# Nanobody design against an SH3b domain-containing protein

The target is an SH3b domain-containing protein from Formosa.

Target sequence: MNKLVLLFLLMSCLIYGQDIDYNNTYSDFDNGKTYYVFGDNVAFRSEADKNSKALDALKIGSEIEIIEKSEQTLIYNGVESHYYKARYNGQIGYILGGLISLGKKEMGPSKYFYTYGKKDDTYYIIIRHVNEQLDIHEAITDLRTNDFAVEVYDNKGIEGIQNIIFVNYLAEACAVEGGGVYFFQVNSEMKKVFTISQVSDAGVYWFFEELIFPVDENGVKDKIVYKKESGSYQDEATHWVETNTVSRELEWKDGTIVPKLETEF

Starting nanobody, numbered sequentially along the chain: QVQLQESGGGLVQSGGSLRLSCAASRNTPPFVIMGWYRQAPGNQRELVASIFLSGRTYYVDSVKGRFTISRDIAENTVYLQMNSLNPEDTAVYYCKGTLINQFDIDRYWGKGTQVTVSS

In silico complex, binder last:
Amino acid sequence: MNKLVLLFLLMSCLIYGQDIDYNNTYSDFDNGKTYYVFGDNVAFRSEADKNSKALDALKIGSEIEIIEKSEQTLIYNGVESHYYKARYNGQIGYILGGLISLGKKEMGPSKYFYTYGKKDDTYYIIIRHVNEQLDIHEAITDLRTNDFAVEVYDNKGIEGIQNIIFVNYLAEACAVEGGGVYFFQVNSEMKKVFTISQVSDAGVYWFFEELIFPVDENGVKDKIVYKKESGSYQDEATHWVETNTVSRELEWKDGTIVPKLETEF
Amino acid sequence: QVQLQESGGGLVQSGGSLRLSCAASRNTPPFVIMGWYRQAPGNQRELVASIFLSGRTYYVDSVKGRFTISRDIAENTVYLQMNSLNPEDTAVYYCKGTLINQFDIDRYWGKGTQVTVSS
Repeated sequence: MNKLVLLFLLMSCLIYGQDIDYNNTYSDFDNGKTYYVFGDNVAFRSEADKNSKALDALKIGSEIEIIEKSEQTLIYNGVESHYYKARYNGQIGYILGGLISLGKKEMGPSKYFYTYGKKDDTYYIIIRHVNEQLDIHEAITDLRTNDFAVEVYDNKGIEGIQNIIFVNYLAEACAVEGGGVYFFQVNSEMKKVFTISQVSDAGVYWFFEELIFPVDENGVKDKIVYKKESGSYQDEATHWVETNTVSRELEWKDGTIVPKLETEF
Repeated sequence: QVQLQESGGGLVQSGGSLRLSCAASRNTPPFVIMGWYRQAPGNQRELVASIFLSGRTYYVDSVKGRFTISRDIAENTVYLQMNSLNPEDTAVYYCKGTLINQFDIDRYWGKGTQVTVSS
């Protein structure tokens, strides 16, 4: 009766052994904590002012220690971003908050940094992949709420890709339609491959799309299994449940999914 | 076809209240999610509040404590009680309803109702 709800909760809570980074659009960077620069060739300034002297130019992934948030702001990527007083290689200076990464993921030789922006009233995430040669490639997708997670996996048995990135909307913690966006890293680029929907209203309805990779439980060698399941509770007294499941086997072939799913990509 | 019709918008002074309603056309199954969105000129449409069939709710921070979403499942209608309105709440408010069938999620939008809050 509750296995699908439990499985959904377990998947969101138990992506164990993979780097999961829980993020939001409303928290400040913590004083005394180390962060990484998201921008490239970022001016490390003498004052909290875009016109002040640049003491250094920081590369993406440079380590900084946050000292404190300043009152001075600048609109950056549609967000009112504060300057932060920070320490870099023993030097004190200022960096715009929107140029500081929310987190860092590493998988093999790949590093990933991310921040958010706002266009109109919609937040979006910006993810940058940095390879061993320090080449930067970027992926962007919309967010559904002010909370989200970045999940990075190896290729999970799919030939022709390096890593898998999933932007999780974290909507199961809210009464908002959940799911997320899958990107496949192909060499240095991140290709948007699937947008999946996941809705869970315990005791009433659920609808979820999921991908099962070769190395996953119930995985099929050389295939991505697309699964779509829905259900509803039909009788409150007995908790009788009506379910429907559709499965399709897909391949990653020549840089695309074959066969093409009927619903959008 | 499924249609959603908003009502209850209008002009109100700052500090005032309005109650929006959104009714689904006849023979529409109960939506599993209903929500209110708003769009001010030059902005994208943003979520304001949503409610699951179970009654669980979500509010964006800018409206928490001021707005209350509710629904009447039998009438397949959703409401938004808006209290302590301020000029920043001025927007076209849209109703959204989500149906889940055996194979798909279907999403329906109302045509919108204008809310204007004068200072």

Every structure and outcome here is computed, and none comes from a binding measurement.

## Round 1: Phe103Asn

Phe103Asn, in the nanobody's CDR3, improves predicted binding and enters the working design. Both residues hydrogen-bond to target Lys228 through their backbone, so the ring is dispensable there, and a small polar group may suit the site better. The framework also gains contacts with target Asp120: a hydrogen bond from Asn43 and packing from Glu46.

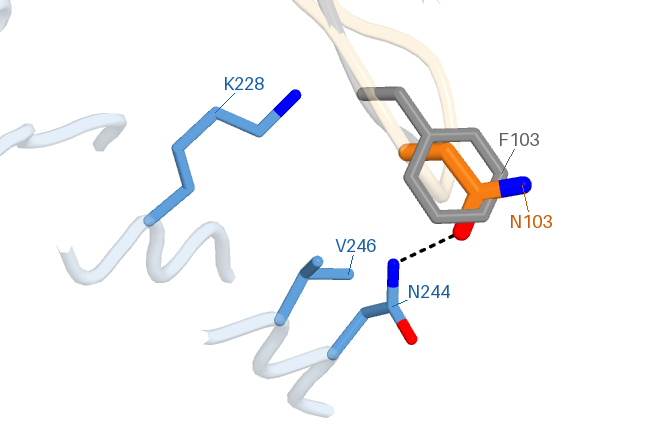
Phe103Asn near target Lys228, Asn244 and Val246, with the old side chain gray, the new one orange and target residues blue. Each close-up shows one of several predicted models, with close polar atoms joined by dashes; only those that persist from model to model count as bonds in the text.

## Round 2: Ser54Arg

With Ser54Arg in CDR2, predicted binding is sharply reduced. Serine hydrogen-bonds to target Asp201 through both backbone and side chain, whereas the arginine variant cannot be placed reliably on the target. Although its charge complements aspartate, arginine is probably too long to reproduce this close fit.

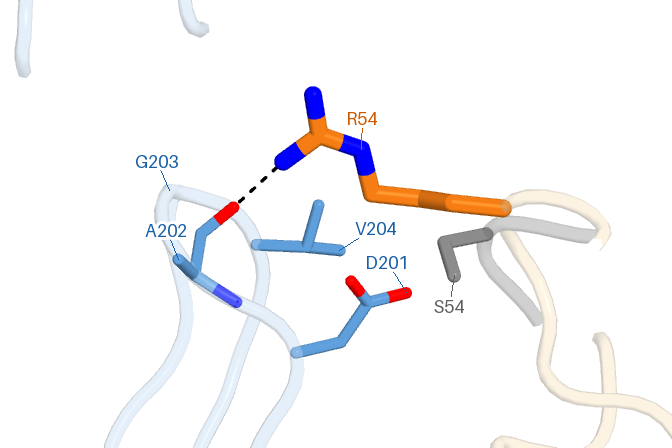
Ser54Arg beside target Asp201, Ala202, Gly203 and Val204.

## Round 3: Arg107Tyr

Arg107Tyr in CDR3 greatly reduces predicted binding. Arginine forms a salt bridge with target Glu177 and a hydrogen bond with Ser197. Tyrosine can donate a hydrogen bond but has no positive charge, which may be why no dependable binding arrangement emerges.

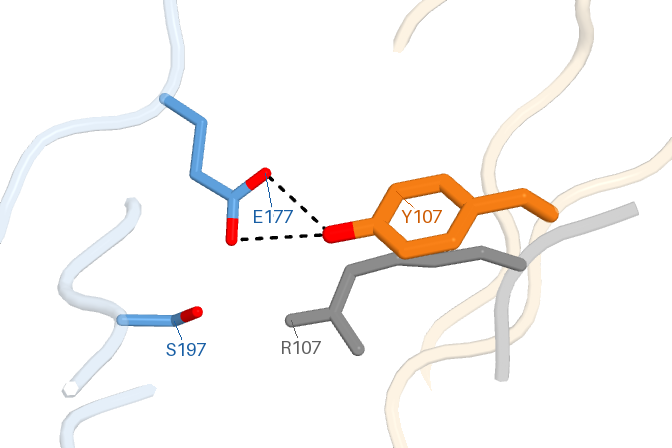
Arg107Tyr with target Glu177 and Ser197.

## Round 4: Phe52Leu

Phe52Leu in CDR2 leaves predicted binding essentially unchanged, and the working design keeps phenylalanine. The ring rests against target Ala175, Val176 and Asp201. Leucine retains all but Val176, while the nanobody's Tyr58 loses touch with target Thr145. A smaller hydrophobic side chain appears adequate here.

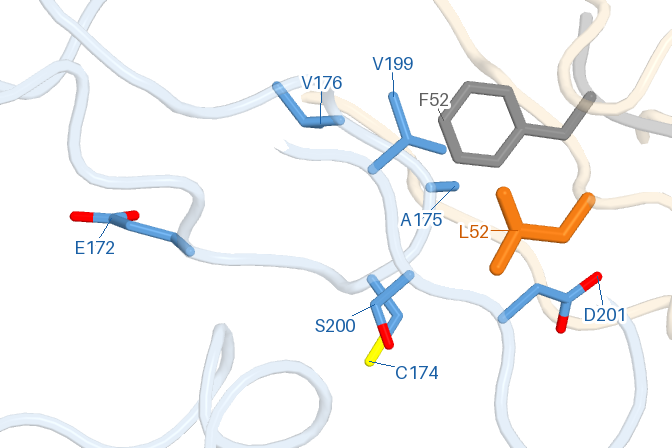
Phe52Leu among target residues including Ala175, Val176 and Asp201.

## Round 5: Ser50Met

Predicted binding is strongly reduced by Ser50Met in CDR2. The serine hydroxyl hydrogen-bonds to the backbone of target Ala175. Methionine lacks that group and needs more room, and either difference could account for the variant's uncertain placement.

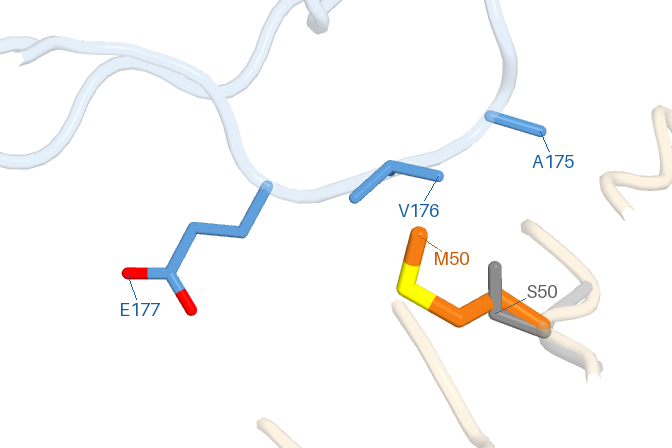
Ser50Met near target Ala175, Val176 and Glu177, with the variant laid onto the earlier design's pose.

## Round 6: Arg107Leu

Arg107Leu reduces predicted binding, though less severely than tyrosine at this CDR3 position. Leucine can replace neither the salt bridge to target Glu177 nor the hydrogen bond to Ser197, and the modelled complex is again unreliable. Two neutral replacements together suggest that the positive charge matters.

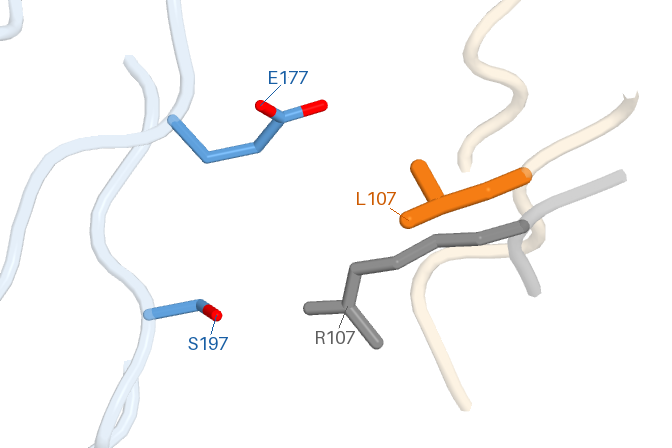
Arg107Leu beside target Glu177 and Ser197.

## Round 7: Ile33Asn

Changing CDR1 with Ile33Asn reduces predicted binding by a wide margin. Isoleucine lies against target Glu177 and Val199, while the asparagine variant finds no convincing position. A polar amide is probably a poor substitute for hydrocarbon next to the valine.

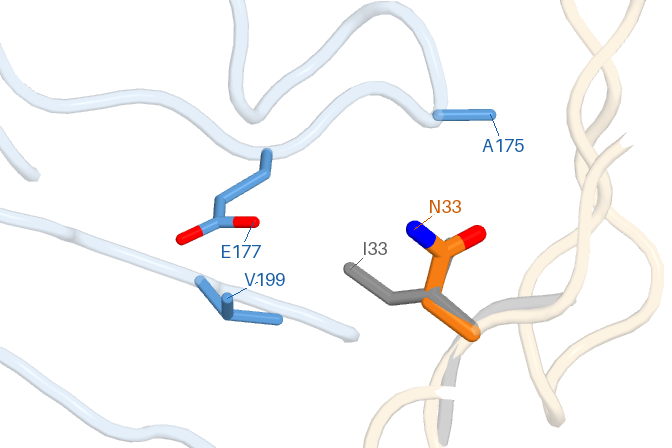
Ile33Asn near target Ala175, Glu177 and Val199, with the variant superimposed on the earlier design's pose.

## Round 8: Tyr58Ala

For Tyr58Ala in CDR2, predicted binding is reduced. Tyrosine covers target Thr145, Cys174, Ala175 and Val176, all in loops. The alanine variant has no well-defined placement, plausibly because a methyl group cannot span that surface.

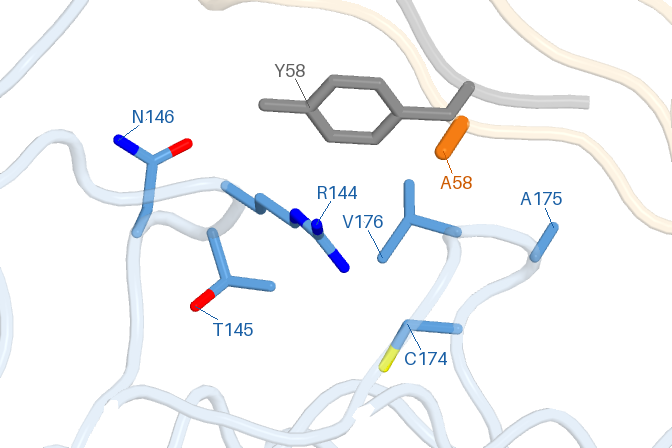
Tyr58Ala facing target residues Arg144 to Asn146 and Cys174 to Val176.

## Round 9: Asp106Lys

The CDR3 charge reversal Asp106Lys reduces predicted binding and leaves the complex uncertain. Aspartate has no consistent contact with the target, so the contacts do not explain this result. An effect on the loop's own shape is one possibility.

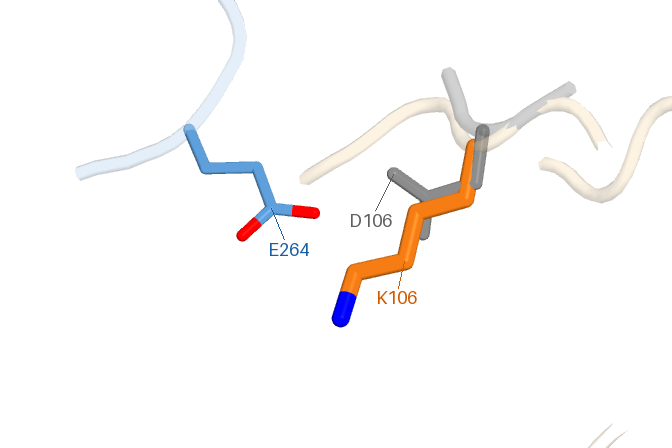
Asp106Lys and target Glu264, with the variant overlaid on the earlier design's pose.

## Round 10: Asp104Phe

Predicted binding is reduced with Asp104Phe in CDR3. Aspartate makes a salt bridge with target Lys228, which a neutral ring cannot form. That missing charge pair likely contributes to the lack of a trustworthy binding arrangement.

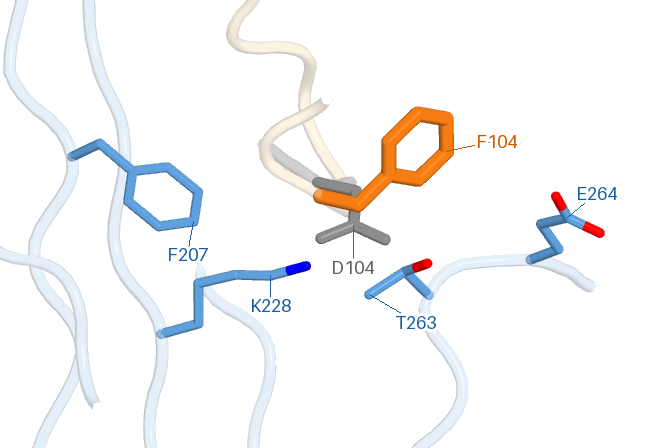
Asp104Phe near target Phe207, Lys228, Thr263 and Glu264.

## Round 11: Ile105Leu

Ile105Leu in CDR3 greatly improves predicted binding and joins Asn103 in the working design. Isoleucine touches target Phe207; leucine keeps that contact and also reaches Glu177. Elsewhere, framework Asn43 stops packing against target Asp120. The two side chains are isomers, so the gain probably comes from shape: leucine branches one carbon farther from the backbone.

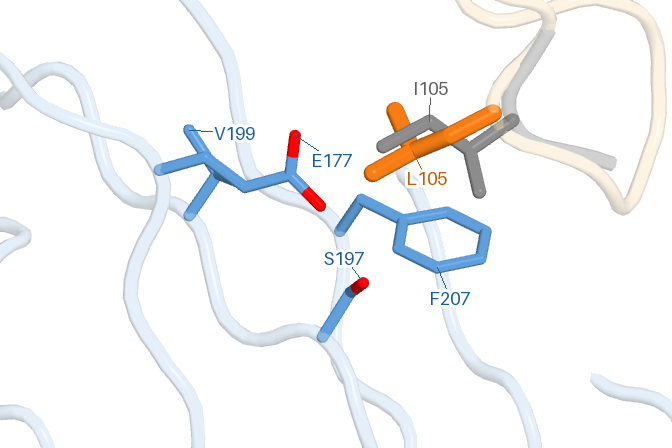
Ile105Leu among target Glu177, Ser197, Val199 and Phe207.

## Round 12: Ile33Arg

Ile33Arg in CDR1 leaves predicted binding much reduced, with no reliable placement. Arginine might in principle pair with target Glu177, but it replaces the isoleucine nestled against that residue and Val199. Taken with the asparagine result, this suggests a need for compact, nonpolar packing.

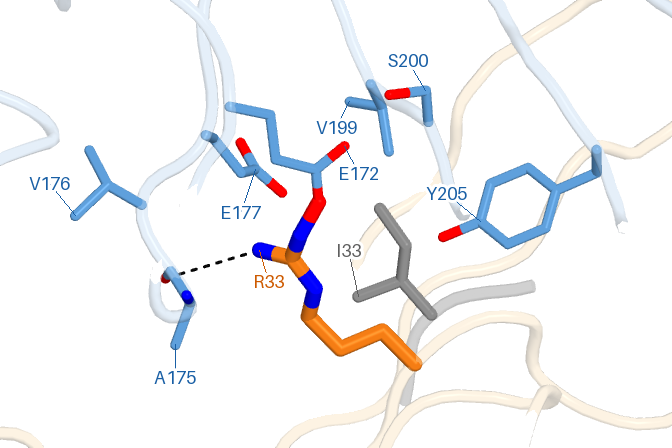
Ile33Arg among target residues including Glu172, Glu177, Val199 and Tyr205.

## Round 13: Leu105Val

With Leu105Val in CDR3, predicted binding is heavily reduced. Leucine reaches both target Glu177 and Phe207, whereas the valine variant cannot be positioned with confidence. Valine is shorter and, like isoleucine, branches next to the backbone. The order of leucine, then isoleucine, then valine suggests that both reach and branching count.

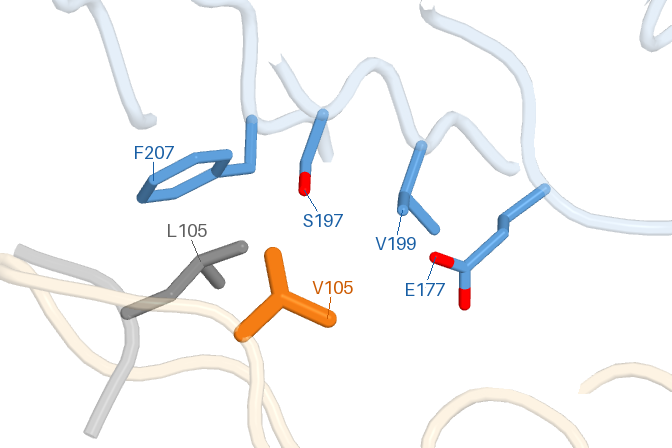
Leu105Val with target Glu177, Ser197, Val199 and Phe207.

## Round 14: Gln102Tyr

Predicted binding is about unchanged by Gln102Tyr in CDR3, so glutamine stays. In the working design its backbone hydrogen-bonds to target Ser230. Tyrosine preserves this bond and adds packing against Asn244 without evident benefit, suggesting that the backbone does the main work.

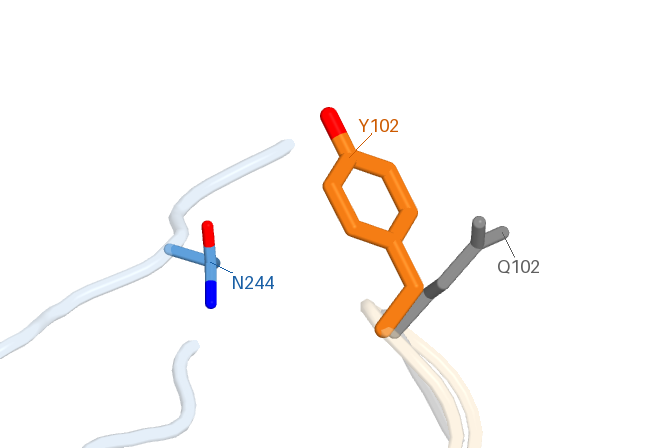
Gln102Tyr beside target Asn244.

## Round 15: Leu53Ala

Leu53Ala in CDR2 improves predicted binding and is carried into the working design. Alanine keeps the backbone hydrogen bond to target Asp201 but gives up leucine's contact with Val204. The neighboring Phe52 gains target Ala173 and Ser200 and loses Val176, while the nanobody's Tyr58 loses target Cys174. The smaller side chain may let the loop settle more favorably.

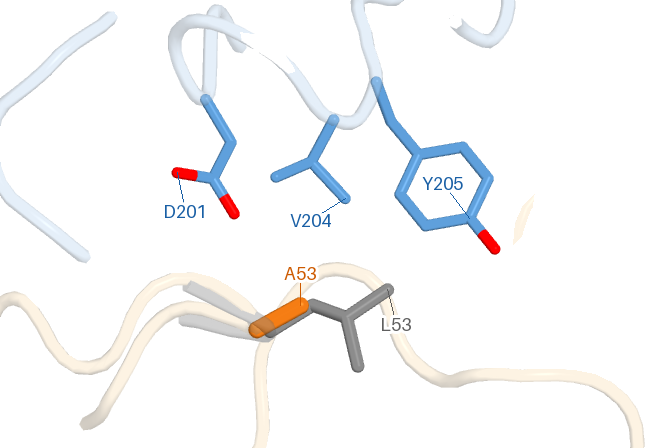
Leu53Ala near target Asp201, Val204 and Tyr205.

## Round 16: Tyr58Phe

Tyr58Phe in CDR2 leaves predicted binding effectively unchanged, and tyrosine is retained. Either ring lies against target Thr145 and Val176. Set beside the alanine result, this suggests that the ring supplies the useful surface and the hydroxyl adds little.

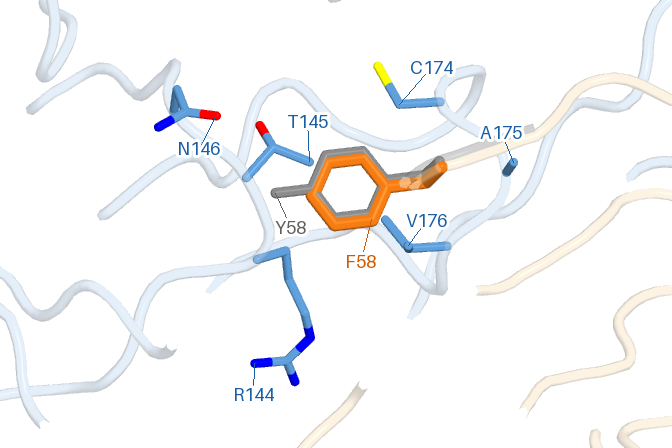
Tyr58Phe facing target residues Arg144 to Asn146 and Cys174 to Val176.

## The resulting design

The best design combines Leu53Ala, Phe103Asn and Ile105Leu. Its predicted binding is greatly improved over the start, and its interface is modelled with confidence.

Final sequence: QVQLQESGGGLVQSGGSLRLSCAASRNTPPFVIMGWYRQAPGNQRELVASIFASGRTYYVDSVKGRFTISRDIAENTVYLQMNSLNPEDTAVYYCKGTLINQNDLDRYWGKGTQVTVSS

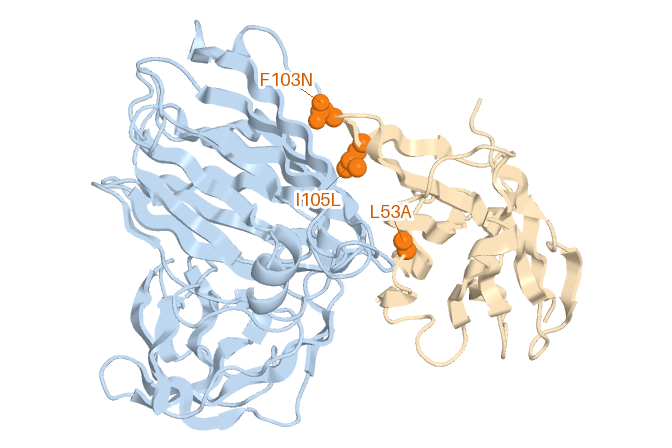
The whole final complex, with the target pale blue, the nanobody pale orange and side chains that differ from the start as orange spheres.

## What this target wants from a binder

The predictions favor closely fitted hydrophobic side chains at the target surface formed by Glu177, Val199 and Phe207: isoleucine at nanobody position 33 and leucine at 105. They also favor two charge pairs, nanobody Arg107 with target Glu177 and nanobody Asp104 with target Lys228.

In CDR2, the preference is for small residues where hydrogen bonds form: Ser50 at the backbone of target Ala175, and Ala53 and Ser54 at target Asp201. Position 58 favors an aromatic ring, while 52 accepts phenylalanine or leucine. In CDR3, positions 102 and 103 bond through their backbones, with glutamine or tyrosine tolerated at 102 and asparagine preferred to phenylalanine at 103.

The final model also places nanobody Val32 and Ile100 against target Tyr205, and has framework Arg38 and Asp61 forming salt bridges with target Asp121 and Lys118, respectively. No round tests these positions.

The predictions argue against long side chains at nanobody positions 50 and 54, polar or charged ones at 33, and neutral replacements at 104 and 107. They also disfavor valine at 105, alanine at 58 and lysine at 106, even though the aspartate at 106 makes no lasting contact with the target.